Redesigning a minibinder against ribosomal protein L22

The starting design was a 63-residue minibinder with three helices, set against a helical, arginine-rich face of 60S ribosomal protein L22 from a Nitrososphaerales archaeon. All structures and binding effects here were computed rather than measured, so experiments might tell a different story.

Target sequence: MKKAEDGLITIKMNELKDLTQNLASFLKERVGVEASVQDDKVMVSKGGRSEMTARRLKVYLKRFLYLQGLRRKYRVLVKGGEMNLVKLKEEVKVS

Starting binder: NYPLEEFSKEEIKLVEKQFDKDLDFFDKMLMKFAEQYGGNKEGGKKAERIAYSIVLRYIKKYQ

A model of the two together, with the target as the first chain:
């Protein structure tokens, strides 16, 4: 097991890195979770009485995407204990 | 940015506790309302306010 086993879940902002601080603030203030910013990532603690799991965090991230008006264009992908905010590819006709 | 200033911290806590009991249901409800309101940032904020109001009315009715 890697460093994430210490109860941290990493959220990679990718193309949404300008929203990194906004996401951290949302998680801390609205949801009441411990979250910190490192580069273009948000690190979330899994500890406490409330079970903070990847499943719960995924729902909070989807809610954040609603609030930014991005839910239709971005998804939350969970892989190997990491969470990624990725842009959905719409079908693009080859001109 | 925290768009729920019309709700007290206690009300927010109650709603968030209820959301945690059925995360998928509330995720779908928020998506439905956000789509109804245009799927933009302002629409997402309105959708969340409405979802909070619905849940708070439900909680108060069944307490």

The binder's acidic residues formed salt bridges across this face: Glu16 with target Arg63, Asp20 with Arg56, Asp24 with Arg55, Asp27 with Lys62 and Glu48 with Arg30. Among its nonpolar residues, Leu23 rested on target Arg56 and Val59, Phe19 and Leu30 on Arg63, and Met31 and Ala34 on Tyr66. Each candidate carried replacements in the binder and was compared with the incumbent, the best design up to that point.

Candidate 1 was D20Y/K41H. Asp20, in the first helix, paired with target Arg56 and hydrogen-bonded to Tyr60, while Lys41, in the third, lay against target Gln68. Computed binding went down, and the starting design stayed. The model could not place the variant reliably. Trading a compact carboxylate for a large neutral ring probably cost the Arg56 pairing, though His41 may have contributed.

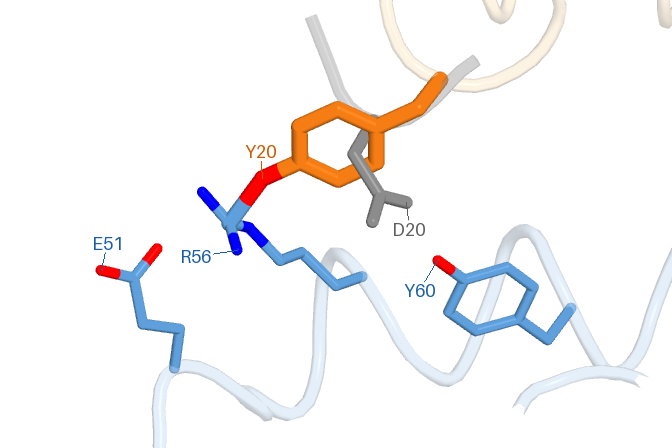
D20Y beside target Glu51, Arg56 and Tyr60, with the old side chain in gray, the new one in orange and target residues in blue. These views use one predicted model apiece and draw its polar contacts as dashes; the text follows the consensus of the predictions, so the two can differ.

Candidate 2, M31E/K41A, changed the second helix's Met31, which leaned on target Tyr66, and Lys41, which met target Gln68. The pair was predicted to boost binding greatly and became the incumbent. Glu31 kept the Tyr66 contact and added a salt bridge to target Lys62, Ala41 only grazed the target from Tyr66 to Gly69, and binder Glu35 gained a hydrogen bond to Tyr66. Both replacements made the binder more negative, which plausibly suited this basic surface, but their shares could not be separated.

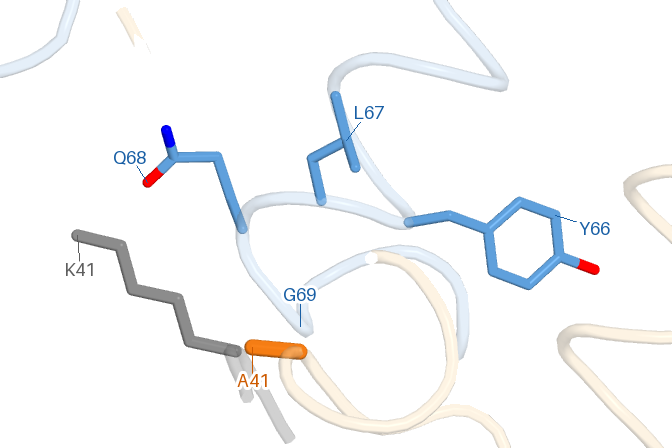
K41A with target Tyr66, Leu67, Gln68 and Gly69.

Candidate 3 brought I12W/N40H. Ile12, in the first helix, brushed target Arg30, and the loop residue Asn40 brushed target Tyr66 and Gly69. The result was a large predicted loss, with no dependable binding arrangement. Such faint original contacts did not explain it, although the larger rings may have been hard to accommodate.

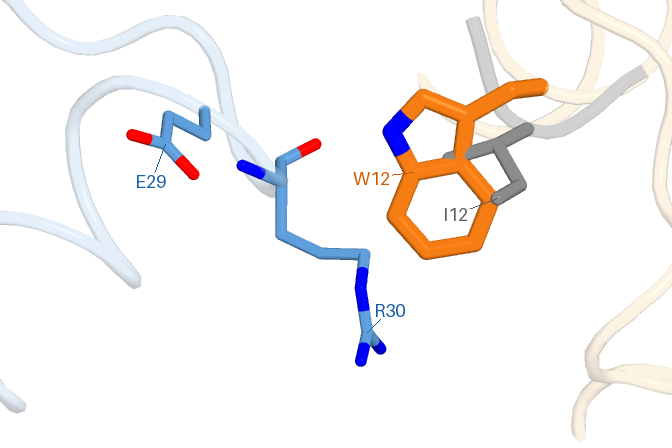
I12W near target Glu29 and Arg30, with the variant superimposed on the earlier design's pose.

Candidate 4 was E16V/L23Q. Glu16, in the first helix, touched target Arg30 and paired with Arg63; Leu23, in the second, nestled against target Arg56, Val59 and Tyr60. This variant came out far behind in the prediction, and its position on the target was uncertain. Valine could not form the salt bridge, and glutamine put a polar amide where a hydrocarbon had fitted, so either could have been responsible.

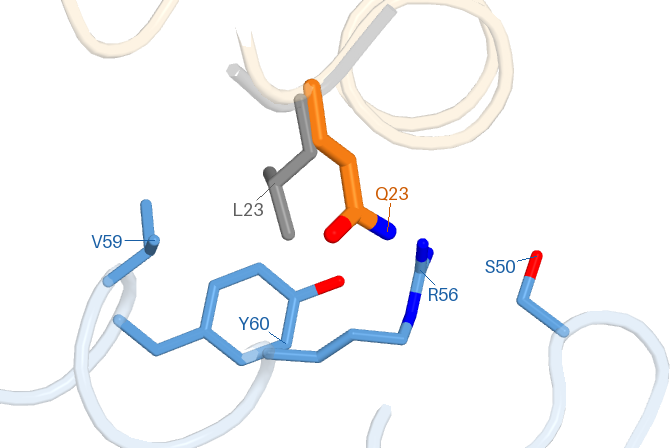
L23Q among target Ser50, Arg56, Val59 and Tyr60, with the variant overlaid on the earlier design's pose.

Candidate 5, D20E/A41H, lengthened Asp20, which held target Arg56 and Tyr60, and enlarged Ala41, which skimmed the target around Leu67. Computed binding went down sharply. Glu20 kept the Arg56 salt bridge but lost the hydrogen bonds to Arg56 and Tyr60. His41 bonded to the Leu67 backbone, while binder Glu35 lost its bond to Tyr66. Position 20 seemed to need aspartate's reach as well as its charge, though histidine again clouded the comparison.

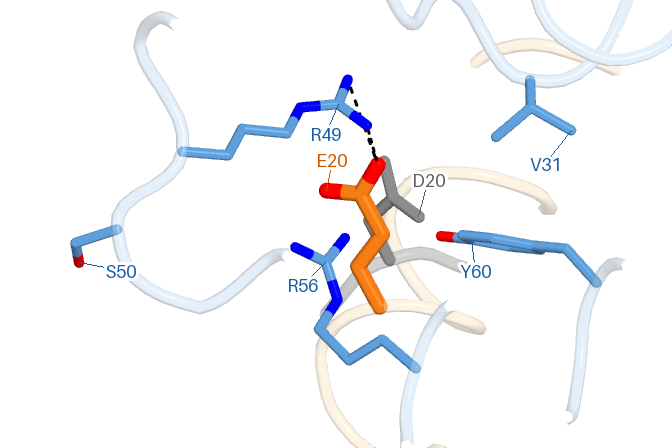
D20E with target Val31, Arg49, Ser50, Arg56 and Tyr60.

Candidate 6 made two replacements in the first helix, E16D/F19I. Glu16 met target Arg30 and Arg63, and Phe19 also lay on Arg63. The change was expected to reduce affinity substantially. Asp16 merely grazed target Tyr60, Ile19 found no lasting partner, and binder Asp20 lost its Tyr60 hydrogen bond. Both shorter side chains apparently fell short of Arg63, and new packing elsewhere did not compensate.

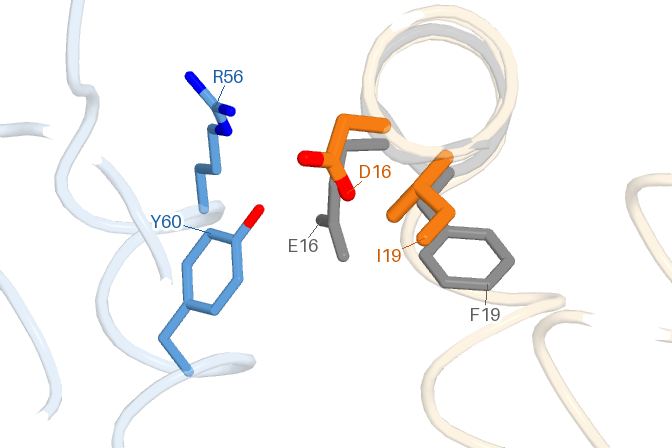
E16D/F19I with target Arg56 and Tyr60, the old binder superimposed on the new pose.

Candidate 7 was D24S/A41L. Asp24, in the second helix, formed a salt bridge with target Arg55, and Ala41 lightly touched the stretch from target Tyr66 to Gly69. It finished well behind the incumbent in the prediction. Ser24 hardly reached Arg55, and although Leu41 settled against Gln68, the hydrogen bond from binder Glu35 to Tyr66 disappeared. A little extra nonpolar contact was probably a poor exchange for those polar interactions.

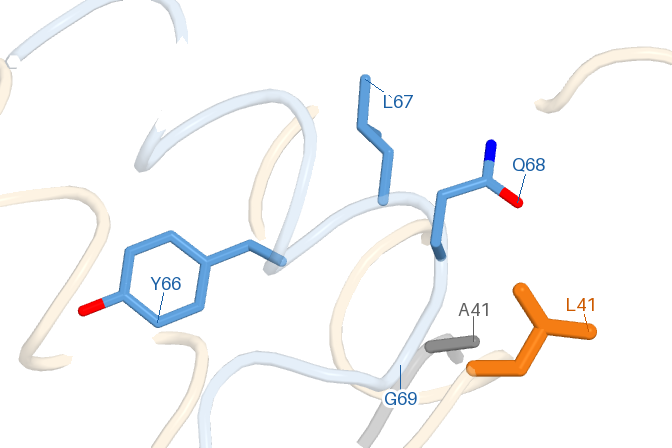
A41L beside target Tyr66, Leu67, Gln68 and Gly69.

Candidate 8, D27H/A41I, altered Asp27, which sat on target Val59 and paired with Lys62 from the second helix, along with the lightly engaged Ala41. A large predicted loss followed. His27 touched both Val59 and Lys62 but, lacking a negative charge, made no salt bridge. Ile41 met target Gln68, and binder Glu35 again lost its Tyr66 bond, suggesting that bulk at position 41 could disturb this end of the interface.

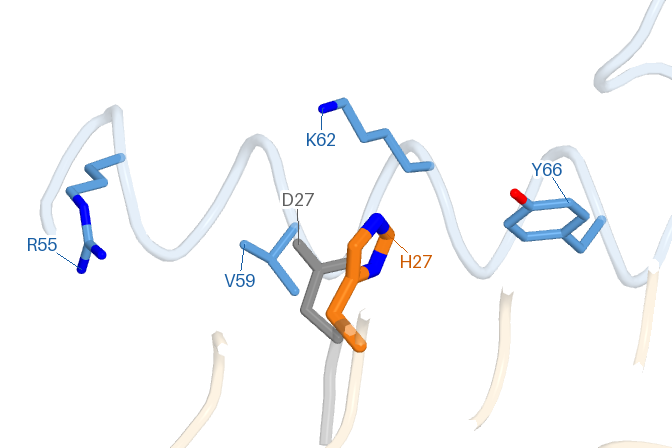
D27H with target Arg55, Val59, Lys62 and Tyr66.

Candidate 9 introduced L23K/E35P into the second helix. Leu23 covered target Arg56, Val59 and Tyr60, and Glu35 both lay against and hydrogen-bonded to target Tyr66. These replacements were predicted to diminish binding severely, and no trustworthy pose emerged. Lysine brought a positive charge up to an arginine, while proline removed the hydrogen-bonding side chain and may have distorted the helix.

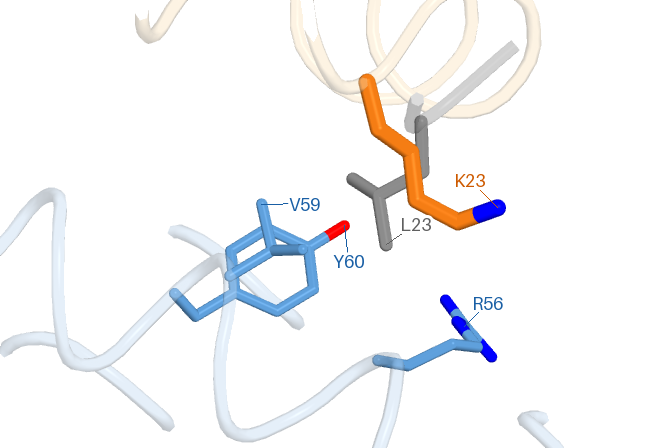
L23K near target Arg56, Val59 and Tyr60.

Candidate 10 changed the third helix with G44I/Y52F. Gly44 had only slight contact with target Tyr66 and Leu67, as did Tyr52 with target Arg30 and Arg63. Computed binding went down steeply. Ile44 pressed against Tyr66 and Leu67, Phe52 had no persistent target contact, and binder Glu48 came off Leu67. New salt bridges appeared elsewhere, so the contacts gave no clear explanation; isoleucine may have crowded a place where the helix needed to approach closely.

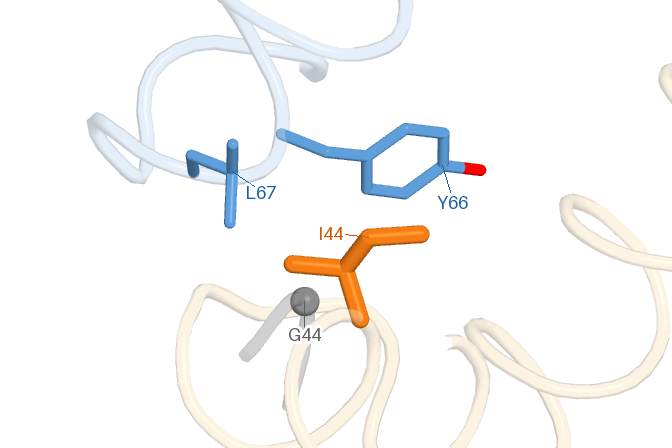
G44I with target Tyr66 and Leu67.

Candidate 11 was L30F/V55A. Binder Leu30, in the second helix, rested on target Arg63, while binder Val55, in the third, had no regular target partner. Here the prediction showed a gain, and this became the incumbent. Phe30 spanned target Arg63 and Tyr66, and Ala55 remained out of contact. An aromatic ring suits both arginine and tyrosine neighbors, making Phe30 the likelier contributor, though an effect of Ala55 on the fold could not be excluded.

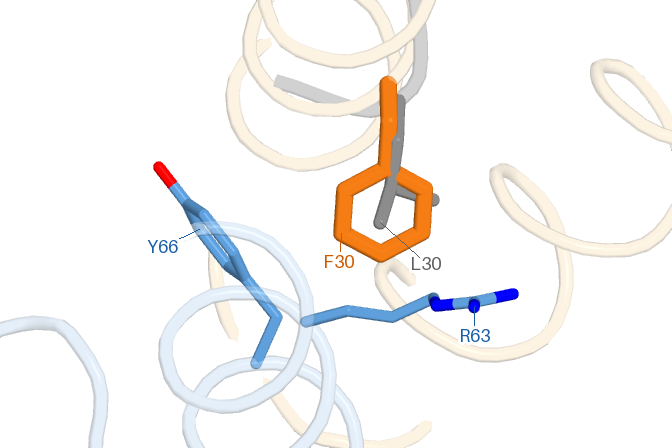
L30F with target Arg63 and Tyr66.

Candidate 12, E16M/A41T, replaced Glu16, the partner of target Arg30 and Arg63, and Ala41, at the fringe near target Leu67. It came out behind in the prediction. Met16 turned to target Val31 and Tyr60, and Thr41 hydrogen-bonded to the backbone of Leu67 and Gly69. Arg63, however, lost its salt bridges to both binder positions 16 and 48, which probably outweighed those additions.

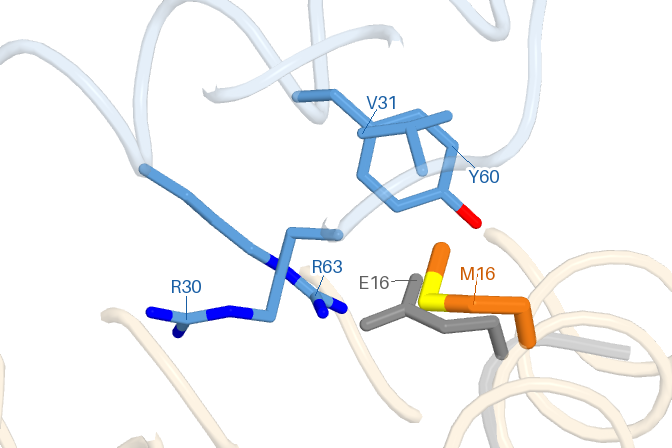
E16M among target Arg30, Val31, Tyr60 and Arg63.

Candidate 13 was L23N/N40G. Leu23 lay on target Arg56 and Val59, and Asn40 just reached target Tyr66 and Gly69. The pair was expected to reduce affinity by a wide margin. Asn23 retained only Val59, while Gly40 touched as lightly as its predecessor. Together with the glutamine and lysine variants, this pointed to a need for nonpolar packing at position 23, although glycine may also have loosened the loop.

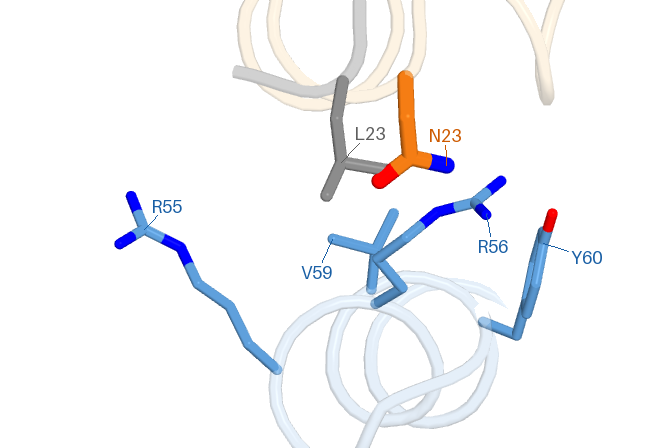
L23N with target Arg55, Arg56, Val59 and Tyr60.

Candidate 14 carried E31L/G39R. In the incumbent, Glu31 leaned on target Tyr66, and the loop residue Gly39 grazed target Arg72. Computed binding went down. Leu31 still met Tyr66, and Arg39 lay against Tyr66 and Arg72, but binder Glu35 no longer packed against the tyrosine. Removing an acid and adding a base probably worked against the target's positive charge.

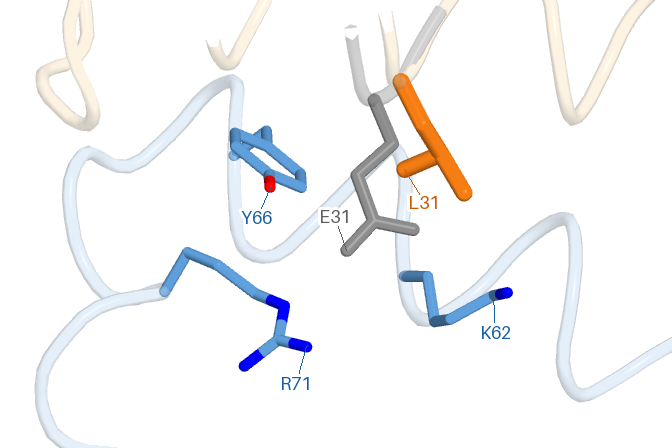
E31L beside target Lys62, Tyr66 and Arg71.

Candidate 15, I12F/E16D, enlarged Ile12, which brushed target Arg30, and shortened Glu16, which engaged target Arg30 and Arg63. The predicted loss was large. Phe12 added no real contact, Asp16 missed Arg63, and binder Asp20 lost its bond to target Tyr60. The last two effects echoed candidate 6, strengthening the inference that position 16 needed glutamate's length.

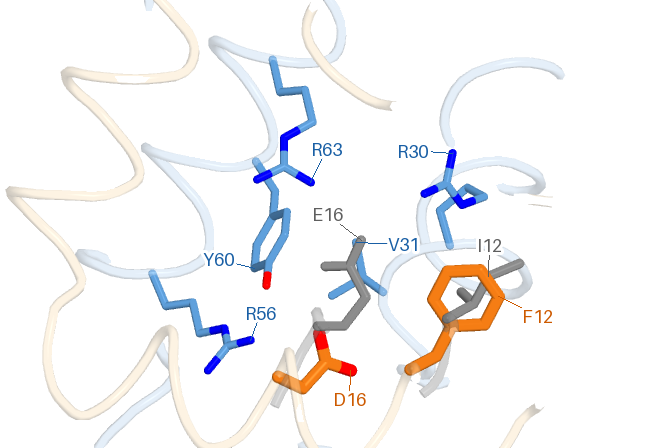
E16D/I12F with target Arg30, Val31, Arg56, Tyr60 and Arg63.

Candidate 16 was E31D/E35Y. Both glutamates touched target Tyr66, and Glu35 also hydrogen-bonded to it and paired with target Arg72. The variant was predicted to diminish binding. Asp31 formed a salt bridge with target Lys62 and a hydrogen bond to Tyr66, but Tyr35 kept only the packing against Tyr66. Losing the Arg72 pairing was a plausible cause, though the two replacements were not tested apart.

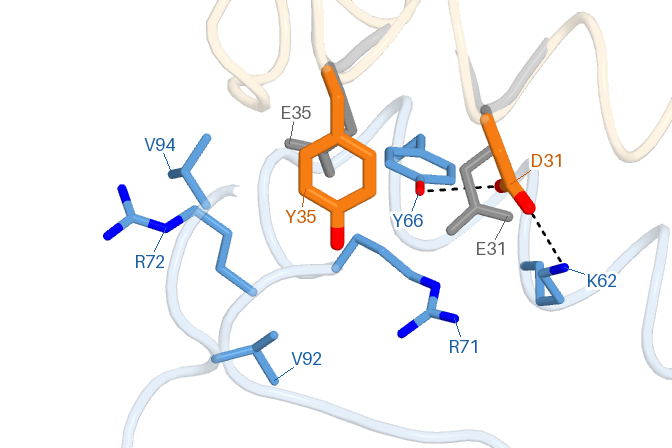
E31D/E35Y with target Lys62, Tyr66, Arg71, Arg72, Val92 and Val94.

The best design overall was candidate 11, carrying L30F/M31E/K41A/V55A. It came out far ahead of the start in the prediction, with a confidently modelled interface.

Final binder: NYPLEEFSKEEIKLVEKQFDKDLDFFDKMFEKFAEQYGGNAEGGKKAERIAYSIALRYIKKYQ

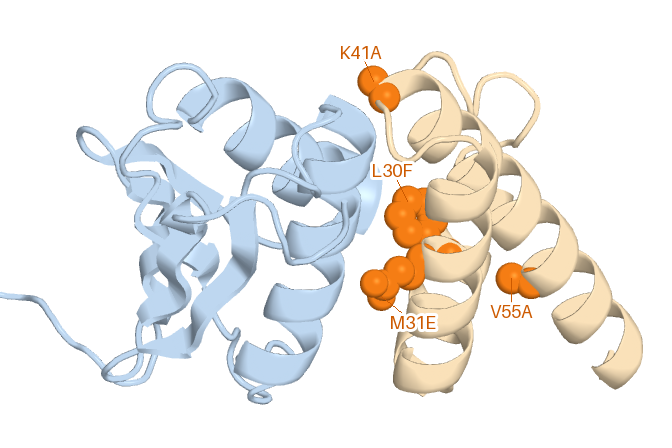
The final complex, with the target in pale blue, the binder in pale orange and side chains that differ from the start as orange spheres.

For this target, the predictions favored acids of the right length facing its basic residues: binder Glu16 for Arg63, Asp20 for Arg56 and the Tyr60 hydroxyl, Asp24 for Arg55, Asp27 for Lys62, Glu35 for Arg72 and Tyr66, and Glu48 for Arg30 and Arg63. Between them, they favored nonpolar packing, with binder Leu23 on target Arg56 and Val59, Phe19 on Arg63, and Phe30 across Arg63 and Tyr66. Glutamate at binder position 31 also belonged to the preferred design, though its Lys62 salt bridge did not persist in the final model.

Because replacements came in pairs, these preferences remained inferences. The predictions argued against neutralizing the acids, changing the reach of Glu16 or Asp20, making position 23 polar, adding positive charge, and enlarging the binder's Ile12, Ala41 or Gly44. Extra contact at the edges did not pay in the model when established salt bridges or hydrogen bonds were lost along the way.